Target, a bacterial peroxiredoxin: MTDTLAIMVCNKGSLPHLLGLVAAAAKRNVEVRIFFSGEGVLVTQEPRFAELVGRAKMSLCEVSFRALGLEGDVPGIGYKDFATQARHAEMIEEFPHYLVL

Starting minibinder: RNYTPFVPSEIVKGGEIAVLLYDSDGDLVSLVEFDDDGTITFVVDDLDDPDDRAEAEEAAREAYEEYRAQ

This is the structural model for those sequences.
Amino acid sequence: MTDTLAIMVCNKGSLPHLLGLVAAAAKRNVEVRIFFSGEGVLVTQEPRFAELVGRAKMSLCEVSFRALGLEGDVPGIGYKDFATQARHAEMIEEFPHYLVL
Amino acid sequence: RNYTPFVPSEIVKGGEIAVLLYDSDGDLVSLVEFDDDGTITFVVDDLDDPDDRAEAEEAAREAYEEYRAQ
């Protein structure tokens, strides 16, 4: 049985929590999905962010990314995954385990 | 006690409360959820020993009850 942990990241200081969560999830074969929104998008700019690549399926709020003045590529997040608030609402409704950081 | 709980500032789903548990080395060892009835679910964990798991649950429940008392 495969469980999924869905995480919305709203706070820019959340990376240590995320690294711990993906490590624990890997030991129990729990799939992790992460959506970065608001100031949480700044987490994608941290040096250790790339450590999440391959350990979680990730997307980010395009509006937030642009509002923060960010440009360019994000490791592990293709442009198809620069998403909308509707994507976030789907995460809340689709997954039994949902966490906001 | 060997575990430090952290309760995230926002809980979005149905009033459920999540607690992250860290060991004395600062490593995350579990994420648990409490429902409205106080029933705990270990969503992810690295706790194989039943005594460690019971100790982690005790630490998480203290944080849950402190949060609910607010």

All structures and effects described here come from computer prediction, and none has been confirmed by experiment.

## Round 1

F6L+L20P+L28V+E33T sent computed binding far down, and the starting design remained the incumbent. Binder Phe6 and Leu20 had lain against target His17, Leu28 against target Gly20 and Leu21, and Glu33 against target His97. The variant had no reliable pose. Pro20 is one suspect, since proline lacks the backbone NH that strands use to pair.

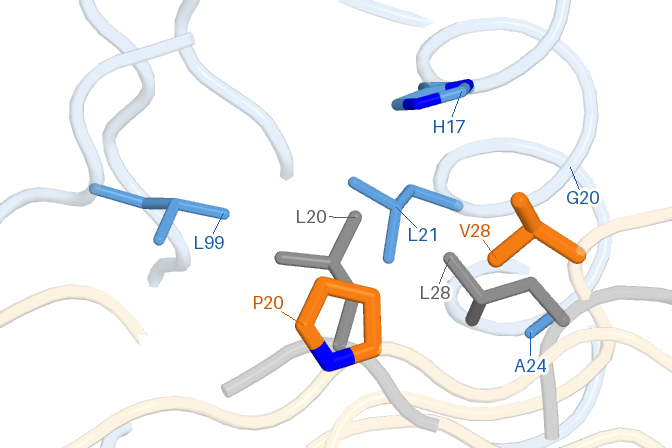
L28V and L20P near target His17, Gly20, Leu21 and Leu99, with old side chains gray, new ones orange and target residues blue. Each close-up shows one of several predicted models, with close polar atoms joined by dashes; the text goes by what most predictions agree on, which may be fewer bonds.

## Round 2

With E33L+V44L, computed binding went up sharply, making this the incumbent. Binder Leu33 gave up glutamate's hydrogen bond to target His97 but still packed there. Leu44 kept valine's contacts with target Ala24, Ala25 and Val30 and also reached Arg28. Binder Ala18 and Phe42 gained contacts, while Pro8, Lys13 and Leu20 lost some. Fuller hydrophobic packing may explain the gain, though neither substitution was tested alone.

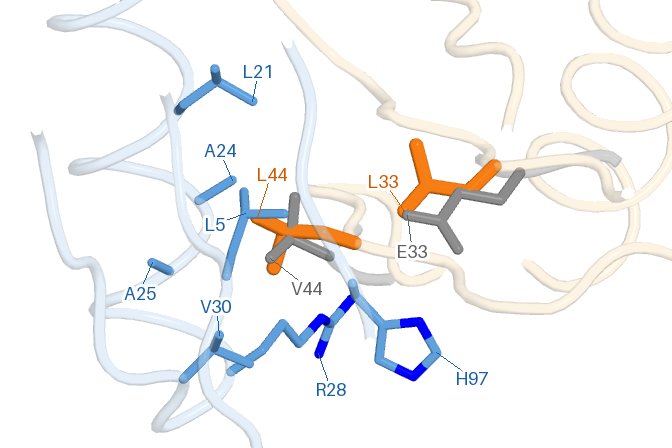
V44L and E33L beside target Ala24, Ala25, Arg28, Val30 and His97.

## Round 3

S9P+T39N+D46V+Y67F raised computed binding, and all four were carried forward. Only binder position 46 touched the target steadily. Aspartate had formed a salt bridge with target Lys27, whereas valine packed against Ala24 and Lys27 and hydrogen-bonded to that lysine through its own backbone. Covering nonpolar surface may have been worth more than an exposed charge pair, although the other substitutions could have helped indirectly.

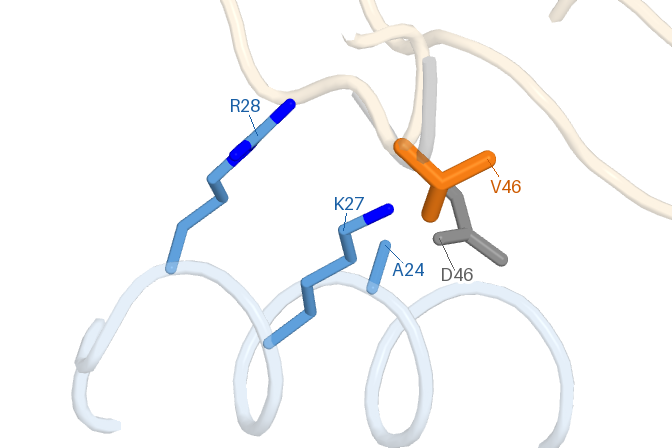
D46V next to target Ala24, Lys27 and Arg28.

## Round 4

Computed binding went down with E10D+L44H, so the incumbent stayed. Binder Asp10 traded packing on target Val100 for a hydrogen bond to Asn11. His44 hydrogen-bonded to the backbone of target Ala24 and Ala25, but binder residues 45 to 47 lost polar links to target Lys27 and Arg28. The new bonds apparently did not repay those losses.

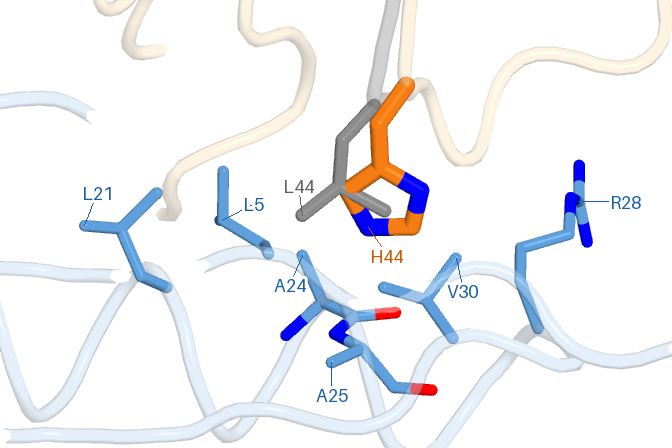
L44H among target Ala24, Ala25, Arg28 and Val30.

## Round 5

F6W+L44K drove computed binding steeply down and was discarded. No dependable pose emerged. Tryptophan added bulk where binder Phe6 had met target His17, and lysine brought a positive charge to Leu44's largely nonpolar site beside target Arg28. Either could have been disruptive.

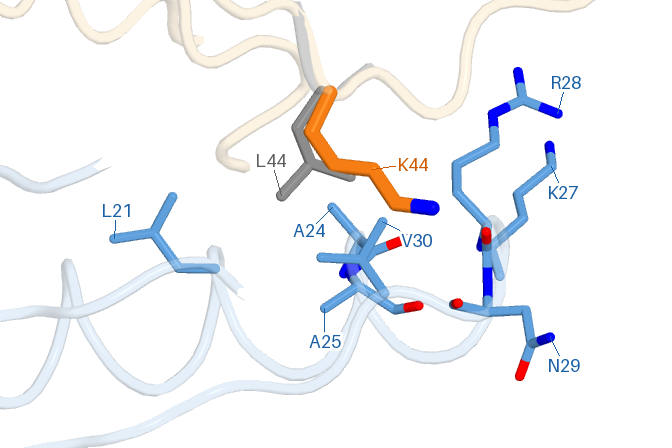
L44K, overlaid on the earlier pose, near target Ala24, Ala25, Arg28 and Val30.

## Round 6

After K13I+Y22R+L33Y+D48G, computed binding fell far below the incumbent's. Binder Ile13 kept its backbone bond to target Tyr98, and Tyr33 extended beyond target His97 to Leu5 and Tyr98. However, Arg22 lost tyrosine's hydrogen bond and most of its packing with target His17, which binder Phe6 also left. Gly48 forfeited the salt bridges to target Lys27 and Arg28. Losses on both flanks probably outweighed the extra central contacts.

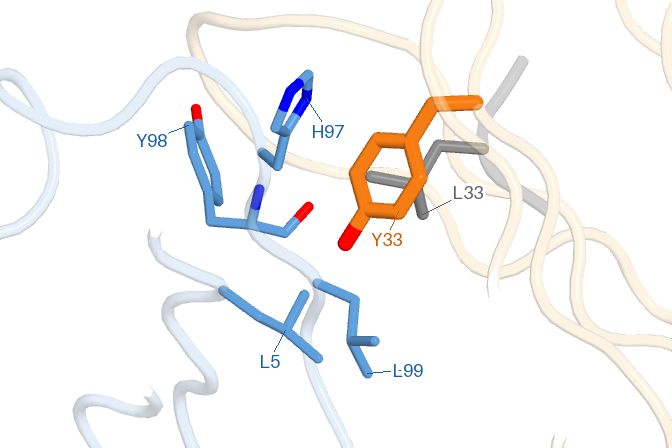
L33Y against target Leu5, His97 and Tyr98.

## Round 7

Y22F+L31M+L33I+L44S was dropped after a large fall in computed binding. The complex could not be placed reliably. Binder Phe22 lacked the hydroxyl for bonding to target His17, and Ser44 offered little to cover target Ala24, Ala25 and Val30. The milder changes at 31 and 33 could not be judged separately.

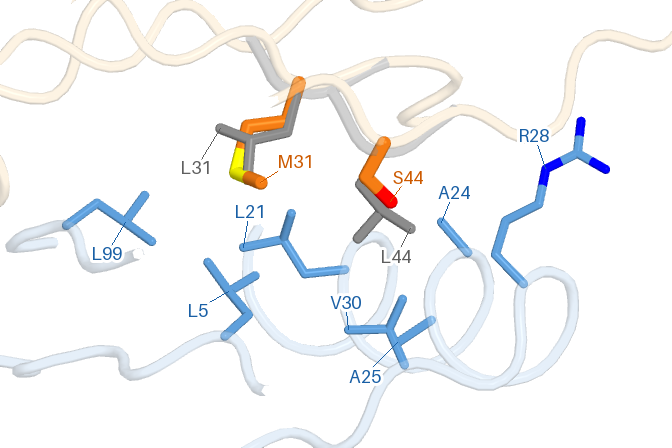
L44S and L31M, overlaid on the earlier pose, near target Leu5, Leu21, Ala24, Val30 and Leu99.

## Round 8

E10R+V12L+L44I+V46N lowered computed binding and was not kept. Binder Leu12 added contacts with target Met8 and Ile92, and Ile44 added target Leu5. Meanwhile Arg10 left target Val100, and Asn46 hydrogen-bonded to target Lys27 without valine's packing. Reaching more residues at two positions seemingly failed to offset the packing lost at the others.

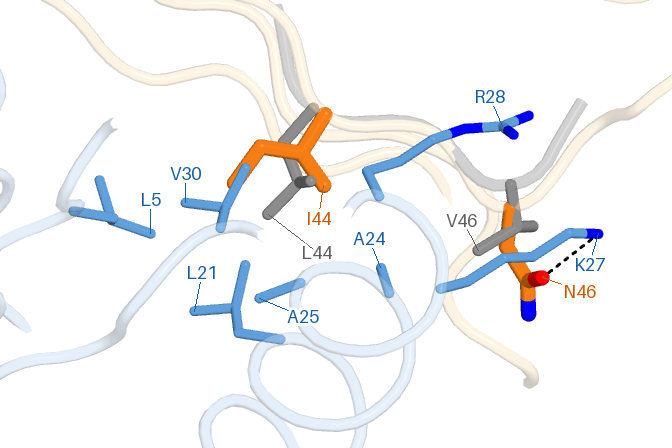
L44I and V46N near target Leu5, Ala24, Lys27 and Val30.

## Round 9

Computed binding dropped heavily with F6R+E10R+K13R+V46A, leaving the incumbent in place. Binder Arg6 still touched target His17, but Arg10 and Arg13 had no stable partners. Ala46 retained the backbone bond to target Lys27 while losing the packing on it and Ala24. Shortening a side chain can thus preserve a backbone bond yet uncover nonpolar surface.

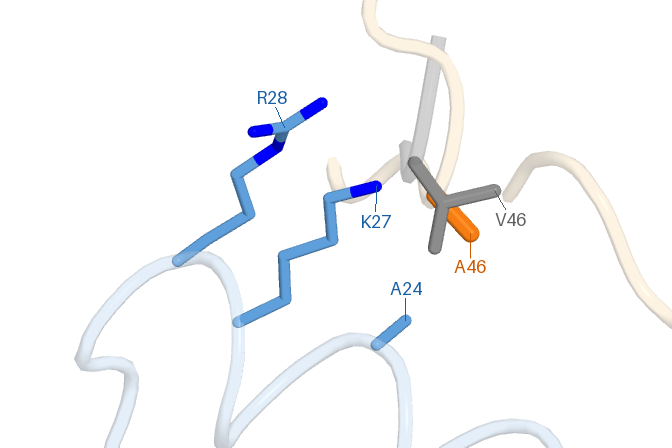
V46A beside target Ala24, Lys27 and Arg28.

## Round 10

V12G+S24E+E65A+E66A brought computed binding up and became the incumbent. Binder Gly12 only grazed target Tyr98 and Val100, where valine had packed, and the other three positions made no lasting target contact before or after. The contacts did not explain the gain. Glycine may have eased the loop's shape, or the alanines may have steadied the binder's helix.

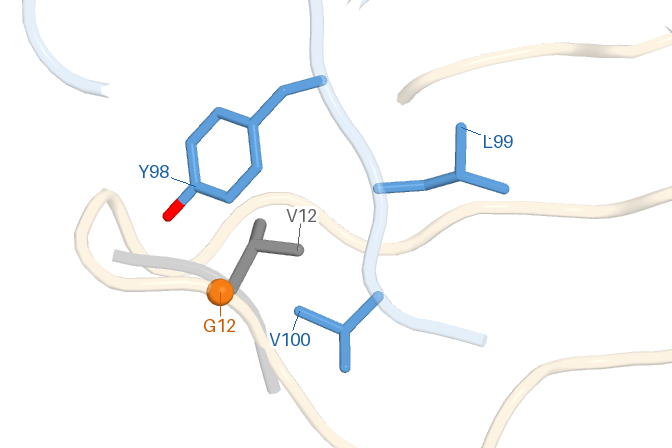
V12G near target Tyr98, Leu99 and Val100.

## Round 11

F6Q+G14E took computed binding down and was set aside. Binder Gln6 scarcely reached target His17, and Glu14 lost glycine's backbone hydrogen bond to target Tyr98. Binder Lys13 left target Glu93 and bonded to the backbone of Ile92 and Phe95. Glycine permits backbone angles that other residues resist, so replacing it may have reshaped this loop.

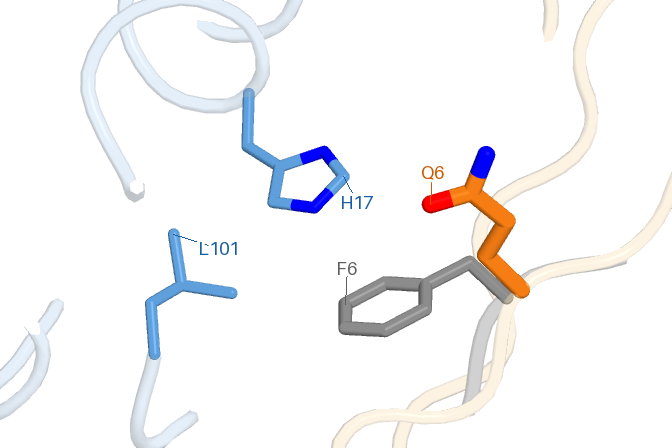
F6Q beside target His17 and Leu101.

## Round 12

The incumbent survived L31Q+F42H+L44Y+V46A, which cut computed binding severely. No trustworthy pose was found. Binder Leu31 had covered target Leu5, Leu21 and Leu99, with Phe42 and Leu44 on neighboring surface. Putting polar groups at all three while shrinking Val46 probably undermined the hydrophobic center of the interface.

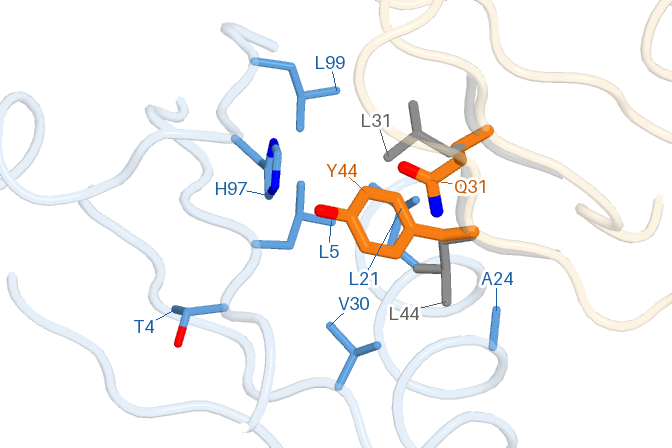
L44Y and L31Q, overlaid on the earlier pose, near target Leu5, Leu21, Ala24, Val30 and Leu99.

## Round 13

With F6Y+P8I+L33M+F42R, computed binding went down, and the incumbent held. Binder Tyr6 and Ile8 kept their respective target partners, His17 and Leu101, while Met33 added target Leu99. Arg42 formed a salt bridge with target Asp3 and bonded to Thr4's backbone, but lost phenylalanine's packing on Val30 and His97. That exchange may have been unfavorable, although contacts around binder Lys13 also shifted.

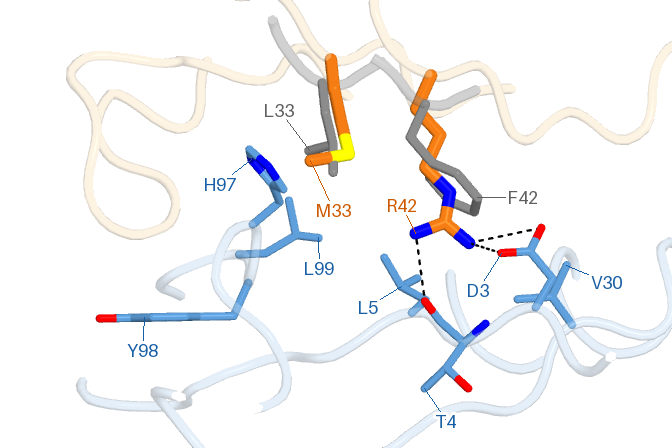
F42R and L33M near target Asp3, Thr4, Leu5, His97 and Leu99.

## Round 14

F42L+L47Y pushed computed binding far down and was rejected. Binder Leu42 still met target Leu5 and His97 but no longer Asp3 or Val30. Tyr47 preserved the backbone bond to target Arg28, yet binder Val46 stopped packing on target Lys27 and Asp48 lost its salt bridge to Arg28. A smaller side chain at 42 and a disturbed loop could both have contributed.

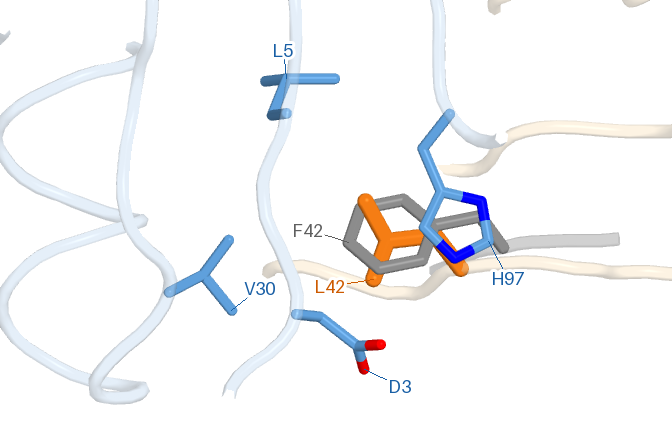
F42L among target Asp3, Leu5, Val30 and His97.

## Round 15

A steep decline in computed binding followed L28Q+L33R+F42L+L44M, so nothing was carried forward. Without a credible pose, the cause remained uncertain. Glutamine and arginine replaced binder leucines that had rested on target Gly20, Leu21 and His97, and burying such polar groups is costly unless they find partners.

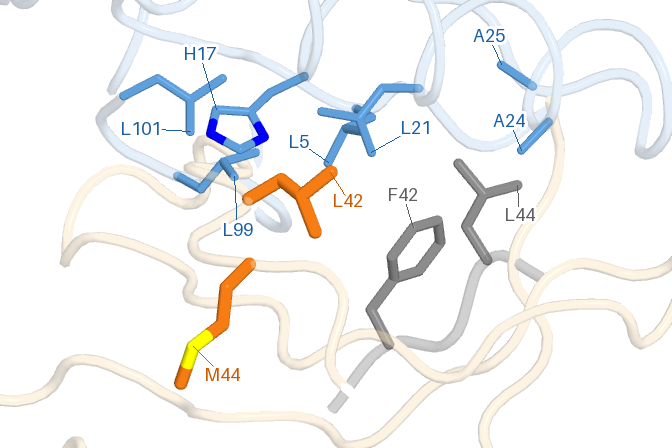
L44M and F42L, overlaid on the earlier pose, near target Leu5, Leu21, Ala24 and Ala25.

## Round 16

F6R+V46E left computed binding far below the incumbent's. Binder Arg6 still packed on target His17, and Glu46 kept valine's contacts with target Ala24 and Lys27, so the contacts offered no clear explanation. Glu46 formed no salt bridge despite the nearby lysine, and both new charges may have shed water for little return.

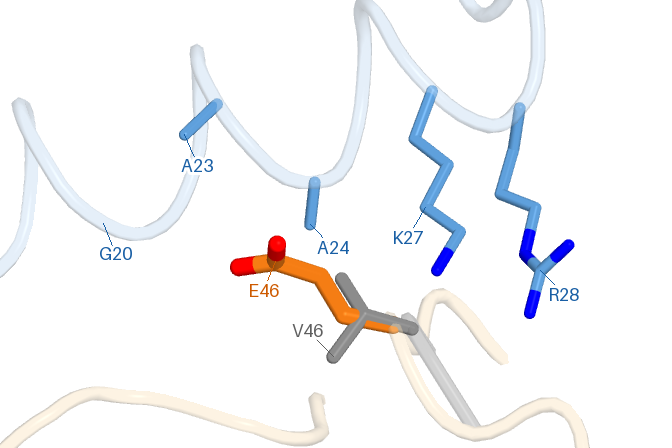
V46E beside target Ala24, Lys27 and Arg28.

## Round 17

Computed binding went down markedly with E16V+L31F+L44F+L47F, and the incumbent stood. Binder position 16 stayed marginal. Phe31 lost target Leu99, while Phe44 reached nothing that leucine had not. Phe47 kept its backbone bond to target Arg28, but binder Asp45 lost its salt bridge there and Phe42 left target Val30. The rings may have crowded surfaces that leucine already fitted.

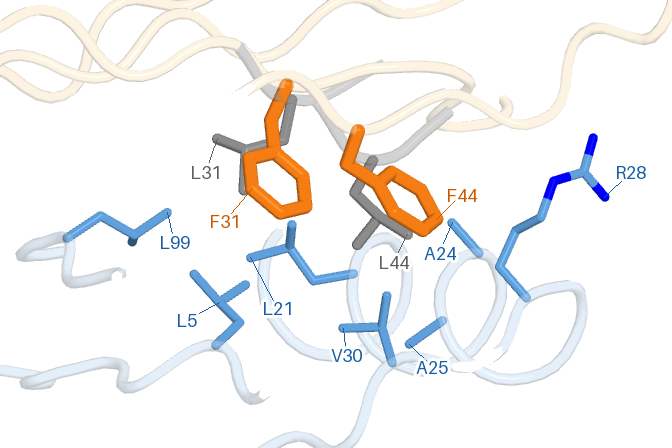
L44F and L31F near target Leu5, Leu21, Ala24, Val30 and Leu99.

## Round 18

F6Y+P8I+V46T+D48A reduced computed binding greatly and was not retained. Binder Tyr6 and Ile8 again kept their partners. Thr46 packed like valine but lost the backbone bond to target Lys27, and Ala48 could not form aspartate's salt bridges with Lys27 and Arg28. Binder Leu31 and Glu10 also lost packing, suggesting that the loosening spread beyond this loop.

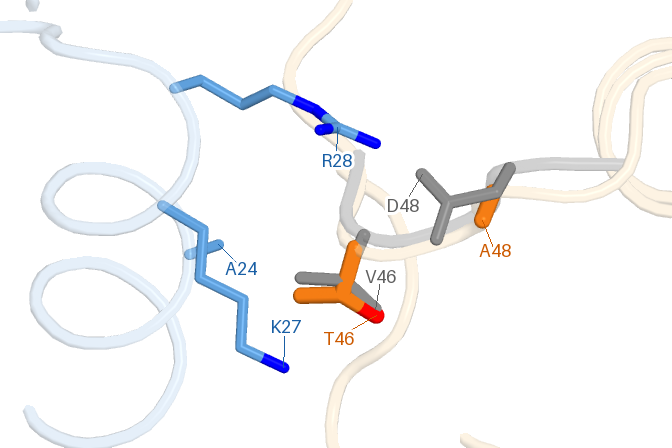
V46T and D48A beside target Ala24, Lys27 and Arg28.

## Round 19

G14P+Y22F+F42R+L47M also sent computed binding far down, leaving the incumbent unchanged. Binder Pro14 lost the backbone bond to target Tyr98, and Phe22 packed on target His17 without hydrogen-bonding. Arg42 again paired with target Asp3 but surrendered all of phenylalanine's packing, while Met47 kept its backbone bond to target Arg28. The new salt bridge apparently could not offset these scattered losses.

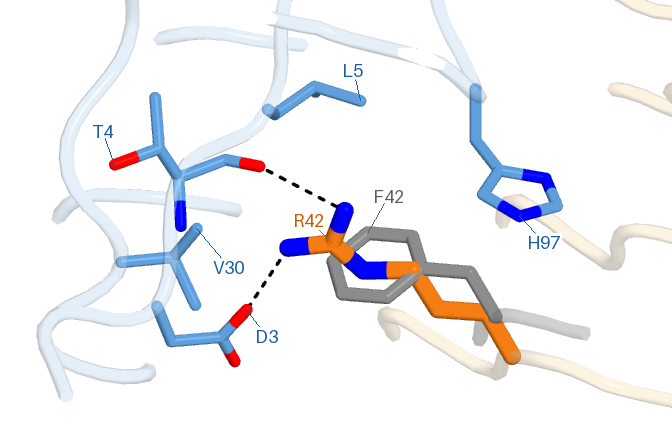
F42R near target Asp3, Thr4, Leu5, Val30 and His97.

## What the predictions favor

The best design came from round 10. It carried S9P+V12G+S24E+E33L+T39N+V44L+D46V+E65A+E66A+Y67F, with a confidently modelled interface and computed binding far above the starting design's.

Final sequence: RNYTPFVPPEIGKGGEIAVLLYDEDGDLVSLVLFDDDGNITFVLDVLDDPDDRAEAEEAAREAYAAFRAQ

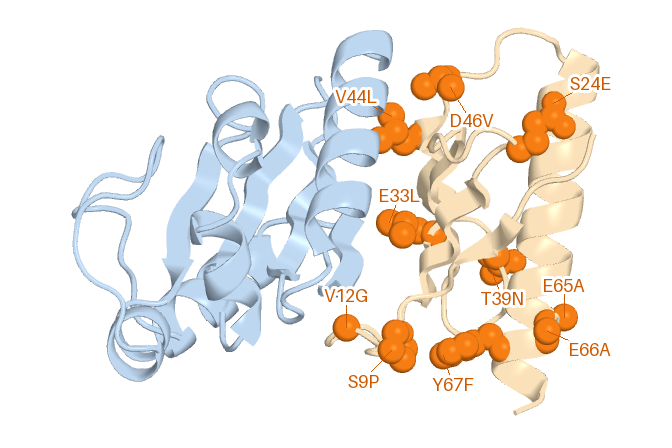
The final complex, with the target pale blue, the binder pale orange and side chains that differ from the start as orange spheres.

Because substitutions always came in groups, preferences at individual positions are inferences. The predictions favor a hydrophobic center: binder Leu31 against target Leu5, Leu21 and Leu99, Leu28 against target Gly20 and Leu21, Leu33 against target His97, and Phe42 across target Leu5, Val30 and His97. Binder position 44, over target Ala24, Ala25 and Val30, appears to need leucine's particular shape, since even variants with isoleucine or methionine fared worse.

At target Lys27 and Arg28, the predictions favor nonpolar Val46 in the binder, flanked by acidic Asp45 and Asp48, with the backbone hydrogen bonds intact. At target His17, they favor binder Phe6, Leu20 and a hydrogen-bonding Tyr22. Along target Tyr98, they favor the backbone bonds from binder Lys13 and Gly14.

The changes to avoid are polar or charged groups in the hydrophobic center, bulkier rings where leucine fits, proline within a strand, and new hydrogen bonds or salt bridges gained at the expense of packing.